Researcher: The target is a nuclease from Hyphomicrobiales, possibly just one domain of it. The site spans helices and neighbouring loops, and the binder is a nanobody.

Target sequence: MNWKPISAAFLSVLSAVVYTHDASAGSCTAVARGACVIDGDTITVNRERIRIANVDAPEISRPKCDAERRLGLVAKRRLAELLAAGEPVIKRGDPDSGRIKDRYGRTLATITVNGKDVGEALISEMLARPWGGKRRSWCE

Starting binder: EVQLVESGGGLVQAGGSLRLFCAASGFTVSSYSIAWLRQAPGKRREWVALILPNGEIIYADSVKDRFTISRDNAKNTVSLQMNSLKPEDTAIYFCARGGSNSGPLWGQGTQVTVSS

Computed backbone of the complex, before any changes:
Amino acid sequence: MNWKPISAAFLSVLSAVVYTHDASAGSCTAVARGACVIDGDTITVNRERIRIANVDAPEISRPKCDAERRLGLVAKRRLAELLAAGEPVIKRGDPDSGRIKDRYGRTLATITVNGKDVGEALISEMLARPWGGKRRSWCE
Amino acid sequence: EVQLVESGGGLVQAGGSLRLFCAASGFTVSSYSIAWLRQAPGKRREWVALILPNGEIIYADSVKDRFTISRDNAKNTVSLQMNSLKPEDTAIYFCARGGSNSGPLWGQGTQVTVSS
Repeated sequence: MNWKPISAAFLSVLSAVVYTHDASAGSCTAVARGACVIDGDTITVNRERIRIANVDAPEISRPKCDAERRLGLVAKRRLAELLAAGEPVIKRGDPDSGRIKDRYGRTLATITVNGKDVGEALISEMLARPWGGKRRSWCE
Repeated sequence: EVQLVESGGGLVQAGGSLRLFCAASGFTVSSYSIAWLRQAPGKRREWVALILPNGEIIYADSVKDRFTISRDNAKNTVSLQMNSLKPEDTAIYFCARGGSNSGPLWGQGTQVTVSS
């Protein structure tokens, strides 16, 4: 009871601290509960590399243009905020294909926080697109 | 009700300028990501410019240094200043609000036609 507000405050402070320090490409933004955000559609959780199913975020590491890199950094930051807002629920597997791994060996999953799908949130905020089987250009 | 209404479109000669406006009602523009997108005949809708709640702005490379997005919180509008217009900029221009469970909220669009 008395220490719950402190725990919530620590999570908020940790999220703010992590948020202000981690904007570089190729690094991950640590969030609570062993999760680390690599980019707008990829995280690690306890060393498991998870690709959020059916979402395509702008590239940070090998972008095709400057706008893609900048938008990708914003998407990465926003995903970290979404994951920090509550308890993530990770449902492994791609609901459309049934696959557990992508061709690069990453675990495909959907992730919800407080009942809201984080991939759909990024799409609704125009920081990602639905994945349609082919990668679409962010540089048009 | 919650809506976006675009205005300011029209016919202009290449090299000219236009200013588009996106008027919001039912919500505060500074609380959401607001984007401009465009759709040319026979093409997919493409992203043009984005302004975040914190004021951070990102442009598509094709319009960078020619287009300027800005937000007027007092009038609850977002605008797009378009300079050095080219025939390739001819499209229906839409504004959109992020942050909705059912996807972005769209306006109905405004036609911009750039003649040679």

How do they meet?

Modeller: All structures and binding changes here are computed predictions, not measurements. Numbering runs sequentially along each chain, without an antibody scheme. Binder Ala35 in CDR1 and Leu50 in CDR2 rest against target Met126. Binder Glu56 and Ile58 cover target Val74, and Glu56 forms a salt bridge with target Arg77. In the framework, Trp47 lies against target Ala67, Glu46 meets target Glu140, and Asp61 hydrogen-bonds to the target backbone at Asp66 and Ala67.

Researcher: What do the binder edits Glu56 to Pro in CDR2 and Ser100 to Phe in CDR3 mean for target engagement?

Modeller: Weaker engagement is predicted. Glu56 has its grip on target Val74 and Arg77 to lose, while Ser100 has no stable partner. The variant cannot be placed reliably. Proline removes a charge and restricts the backbone, but either edit could be responsible.

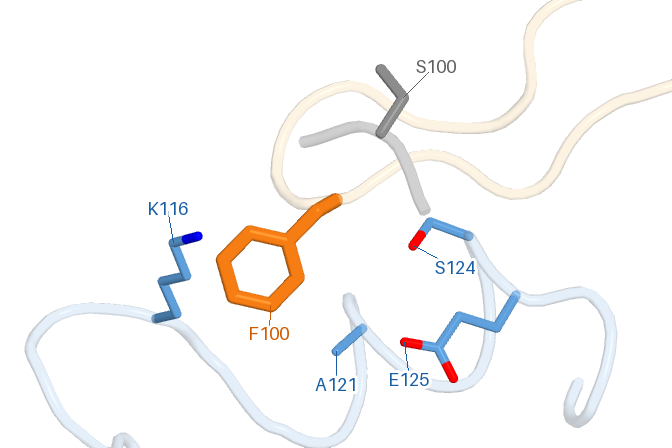
Ser100 to Phe, overlaid on the earlier pose near target Lys116, Ala121, Ser124 and Glu125, with the old side chain gray, the new one orange and target residues blue. The close-ups each come from a single predicted structure, whose polar contacts are dashed; some don't hold up in repeat predictions, and the text doesn't count them.

Researcher: How would Glu56 to Gly with Ile58 to Val change the interaction?

Modeller: It is expected to stay about the same, so the baseline stands. Glycine gives up target Val74 and Arg77, while valine keeps Val74 and adds target Arg70. Binder Arg44 also gains a salt bridge with target Glu140, so gains may offset losses.

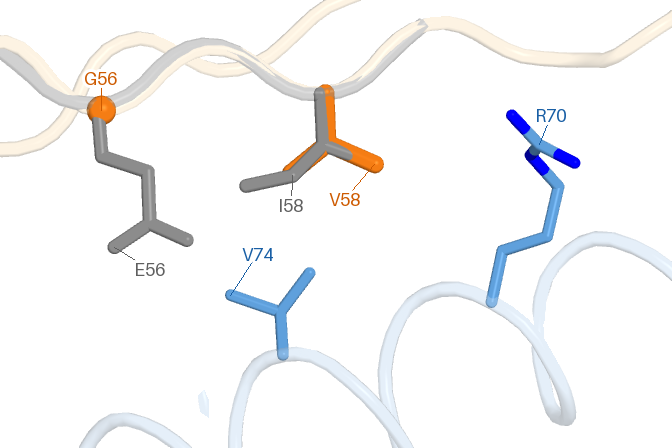
Ile58 to Val and Glu56 to Gly near target Arg70 and Val74, with the old binder overlaid on the new pose.

Researcher: Does the Gly98 to Lys variant, in CDR3, bind more tightly than the baseline?

Modeller: No, far less tightly in the prediction. Gly98 grazes target Ser124 and Met126, and with lysine no dependable binding arrangement emerges. There may be no room for a long side chain.

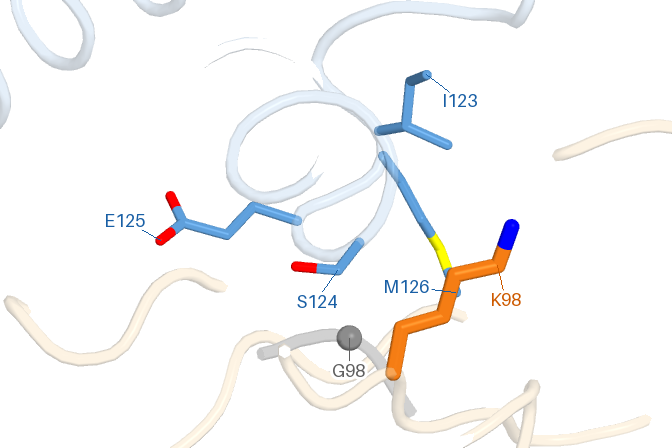
Gly98 to Lys beside target Ile123, Ser124, Glu125 and Met126.

Researcher: Is Leu52 to Val with Ile58 to Asp, both in CDR2, an upgrade or a downgrade?

Modeller: A large predicted downgrade. Leu52 skims target Val74 and Ile58 sits against it, whereas the variant's placement is uncertain. A carboxylate beside that nonpolar side chain is plausibly costly, though the edits are not separated.

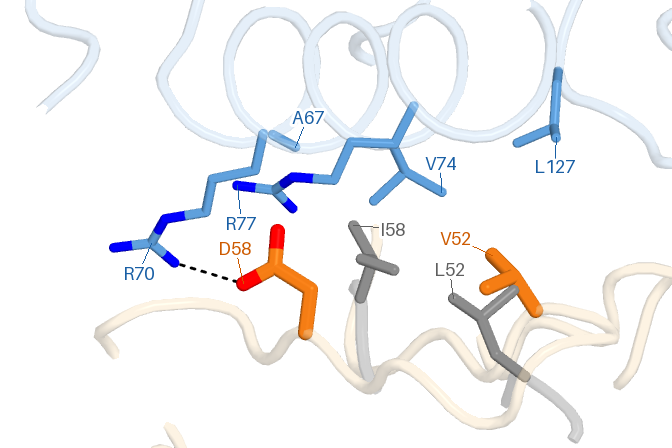
Ile58 to Asp and Leu52 to Val among target Ala67, Arg70, Val74, Arg77 and Leu127.

Researcher: Predict the consequence of Leu52 to Trp.

Modeller: Much weaker engagement is expected. Leucine's light touch on target Val74 gives way to a complex with no settled geometry. Light contact need not mean free space, and the indole may be too large.

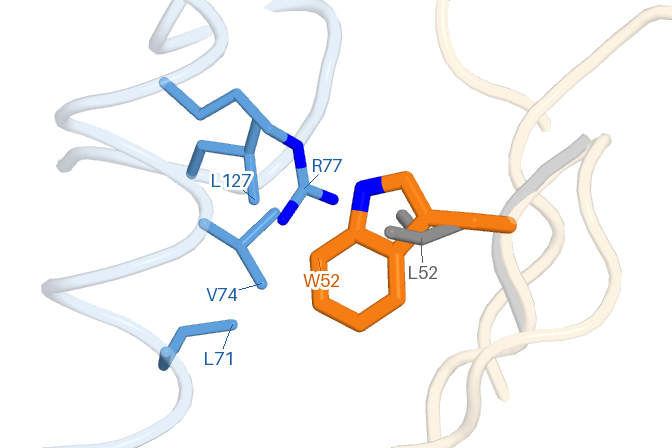
Leu52 to Trp, overlaid on the earlier pose near target Leu71, Val74, Arg77 and Leu127.

Researcher: How would Asn101 to Pro, in CDR3, change the interaction?

Modeller: The prediction is essentially unchanged, and the edit is not kept. Neither residue holds a lasting contact with the target. Binder Pro104 settles against target Met126, without evident benefit.

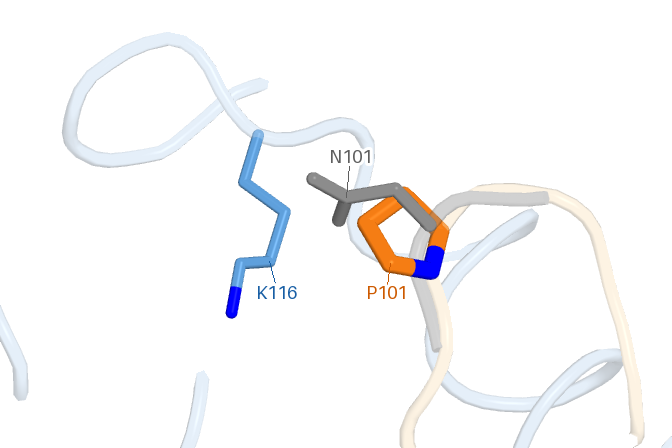
Asn101 to Pro, shown with target Lys116.

Researcher: Do Gly99 to Leu and Gly103 to Ser, in CDR3, give tighter binding?

Modeller: Yes, predicted binding is tighter, and this becomes the baseline. Gly99 brushes target Ser124, and leucine adds only a light touch on target Ile123. Position 103 has no stable partner either way. The contacts hardly explain the gain; replacing glycines may stiffen the loop.

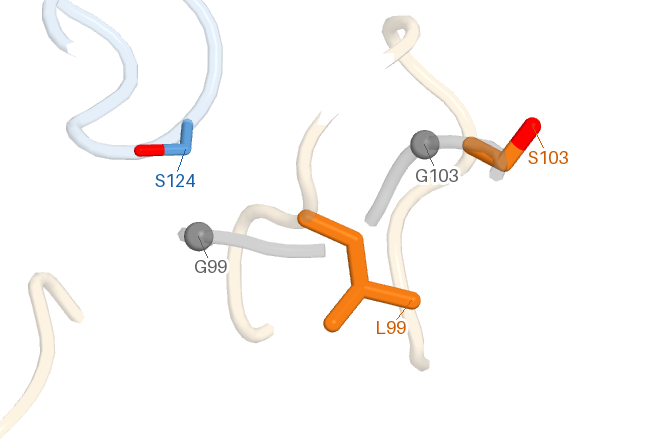
Gly99 to Leu and Gly103 to Ser near target Ser124, with the old binder overlaid on the new pose.

Researcher: Is Asn101 to Ala with Ser102 to Glu an upgrade or a downgrade?

Modeller: Neither; this step is a predicted sideways move and is not retained. Position 101 trades a faint contact with target Glu120 for packing against target Ile123 and Pro130, while position 102 lets go of Pro130. The changes may cancel.

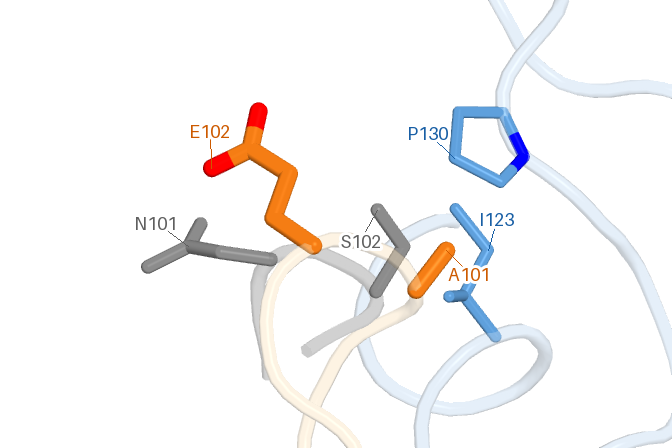
Asn101 to Ala and Ser102 to Glu near target Ile123 and Pro130, with the old binder overlaid on the new pose.

Researcher: What does Ser33 to Thr, in CDR1, do to engagement?

Modeller: Modelled engagement weakens. Serine lies against target Glu125 and hydrogen-bonds to its backbone. Threonine keeps the contact but loses the bond, perhaps because its methyl group turns the hydroxyl away. A new contact between binder Asp61 and target Cys65 does not compensate.

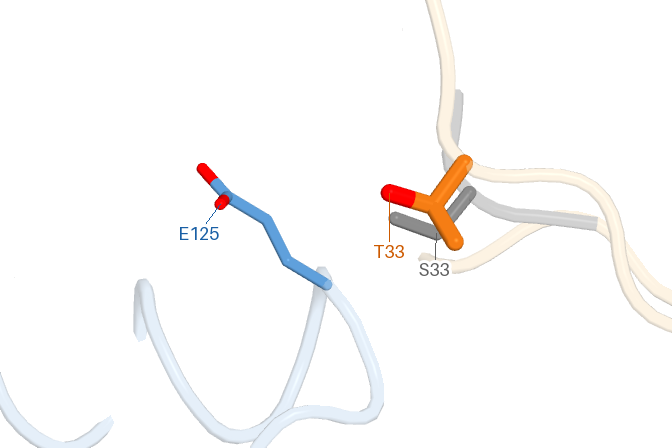
Ser33 to Thr beside target Glu125.

Researcher: How would Leu50 to Glu change the interaction?

Modeller: It is predicted to weaken it greatly. Leucine meets target Met126, and the glutamate variant finds no convincing fit. Burying a charge against methionine probably costs hydration with nothing in return.

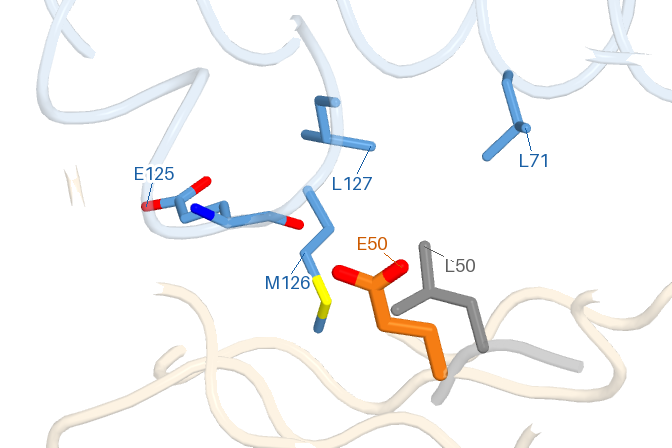
Leu50 to Glu among target Leu71, Glu125, Met126 and Leu127.

Researcher: Does Leu50 to Tyr with Asn101 to Tyr bind more tightly than the baseline?

Modeller: No, far less tightly, as modelled. Leu50 contacts target Met126 and Asn101 just reaches target Glu120, but the tyrosines' partners cannot be assigned. Crowding at 50 is plausible, although either ring could contribute.

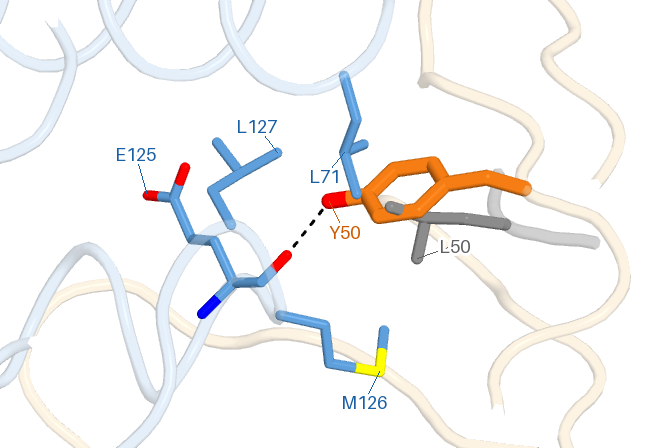
Leu50 to Tyr among target Leu71, Glu125, Met126 and Leu127.

Researcher: Is Ala35 to Val with Ile58 to Trp an upgrade or a downgrade?

Modeller: A large computed downgrade. Ala35 fits against target Met126, and Ile58 against target Leu71 and Val74. Enlarging both leaves no trustworthy complex, suggesting that at least one spot is already full.

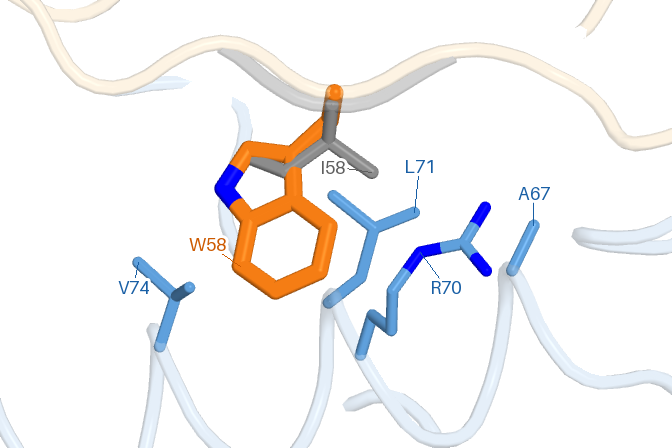
Ile58 to Trp, overlaid on the earlier pose near target Ala67, Arg70, Leu71 and Val74.

Researcher: Predict the consequence of Leu50 to His with Asn54 to Trp, in CDR2.

Modeller: Engagement is expected to weaken. Histidine retains target Met126 and hydrogen-bonds to the backbone of target Glu125. Position 54 goes from grazing target Arg77 to lying against target Arg78 and Glu125. However, binder Trp47 loses a hydrogen bond to the backbone of target Trp138, so local gains may disturb the fit elsewhere.

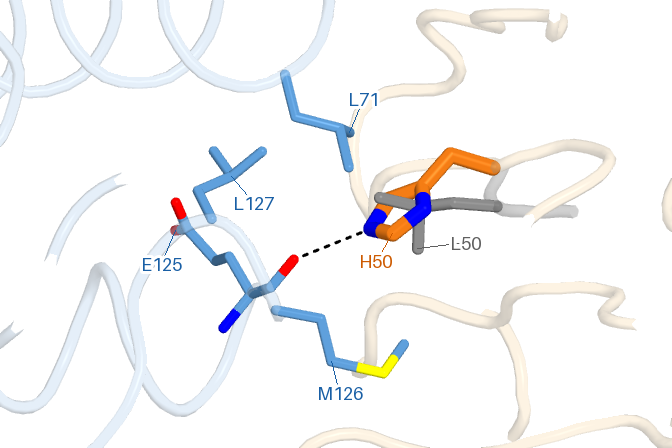
Leu50 to His among target Leu71, Glu125, Met126 and Leu127.

Researcher: How would Leu99 to Arg change the interaction?

Modeller: It is predicted to strengthen it, and Arg99 joins the baseline. Both side chains only skim target Ile123 and Ser124, so the contacts do not explain why. Arginine may suit a lightly buried position better.

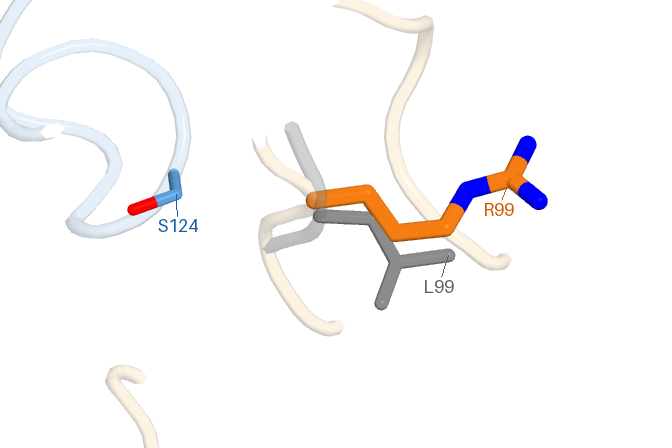
Leu99 to Arg beside target Ser124.

Researcher: Do Gly98 to His and Asn101 to Arg tighten binding?

Modeller: No, computed binding is far weaker. Histidine presses on target Ser124, which glycine only brushes, and position 101 loses its slight contact with target Glu120. Binder Glu46 also leaves target Glu140. Alongside the lysine result, this suggests that 98 needs to stay small, though histidine is not tested alone.

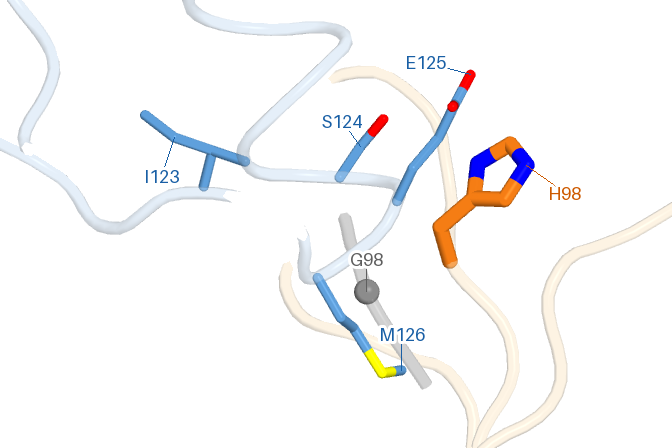
Gly98 to His beside target Ile123, Ser124, Glu125 and Met126.

Researcher: Is Glu56 to Trp, with Ala96 to Met at the base of CDR3, an upgrade or a downgrade?

Modeller: A steep downgrade is predicted. Tryptophan spreads over target Val74, Arg77, Arg78 and Glu81 but sacrifices the salt bridge. Methionine meets target Met126 more fully than alanine does, while binder Pro104 loses that contact. The added bulk may displace existing packing.

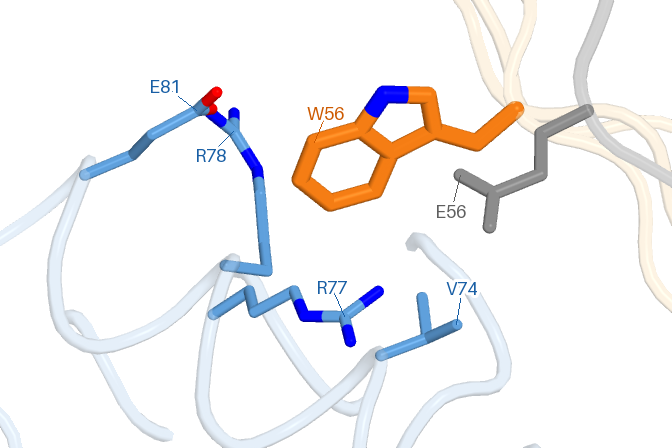
Glu56 to Trp among target Val74, Arg77, Arg78 and Glu81.

Researcher: What do Asn101 to Asp and Ser102 to Glu mean for engagement?

Modeller: Stronger engagement is predicted, and both are kept. Their light contacts shift, at 101 from target Glu120 to Lys116, and at 102 from target Ile123 to Ser124. Binder Arg99 gains a backbone-to-backbone hydrogen bond with target Ser124, and binder Ser100 settles against target Ala121 and Glu125. Meanwhile binder Ser33 releases target Glu125, and binder Leu50 releases target Met126. The loop seems to reseat, perhaps helped by aspartate's attraction to lysine. Glu102 brings no gain in the earlier step with Ala101, but that baseline differs, so neither edit earns sole credit.

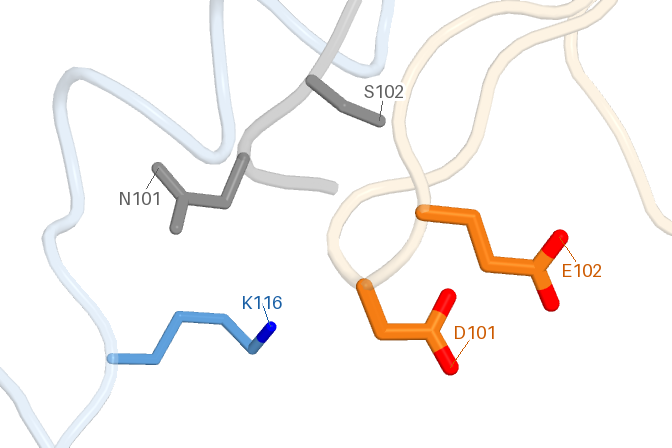
Ser102 to Glu and Asn101 to Asp near target Lys116, with the old binder overlaid on the new pose.

Researcher: Which design is best overall?

Modeller: This latest one, carrying Gly99 to Arg, Asn101 to Asp, Ser102 to Glu and Gly103 to Ser. Its predicted binding is far better than the start's, and its interface is modelled with confidence.

Final binder: EVQLVESGGGLVQAGGSLRLFCAASGFTVSSYSIAWLRQAPGKRREWVALILPNGEIIYADSVKDRFTISRDNAKNTVSLQMNSLKPEDTAIYFCARGRSDESPLWGQGTQVTVSS

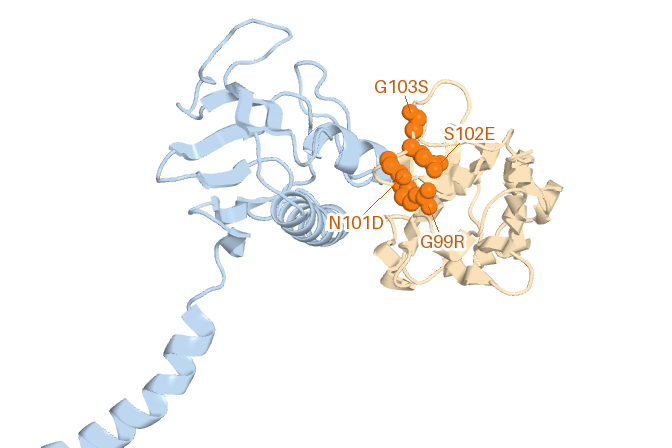
The whole final complex, with the target pale blue, the binder pale orange and side chains that differ from the start as orange spheres.

Researcher: What does this target want from a binder?

Modeller: The predictions favor closely fitting nonpolar side chains: binder Ala35 on target Met126, binder Trp47 on target Ala67 and Leu71, and binder Ile58 on target Val74. Binder Trp47 and Asp61 add hydrogen bonds to the target backbone. Binder Glu56 pairs with target Arg77, although that bridge appears dispensable alongside Val58.

The gains come from CDR3, where the favored binder has polar or charged residues from 99 to 103, with Arg99, Ser100 and Pro104 lying along the target between Ala121 and Glu125. The predictions also favor keeping binder Ser33, Leu50, Leu52 and Gly98. They argue against bulk at 52 or 98 and acid at 50 and, less certainly because the edits are paired, against rings at 50, acid at 58 and enlargement at 35, 56, 58 or 96.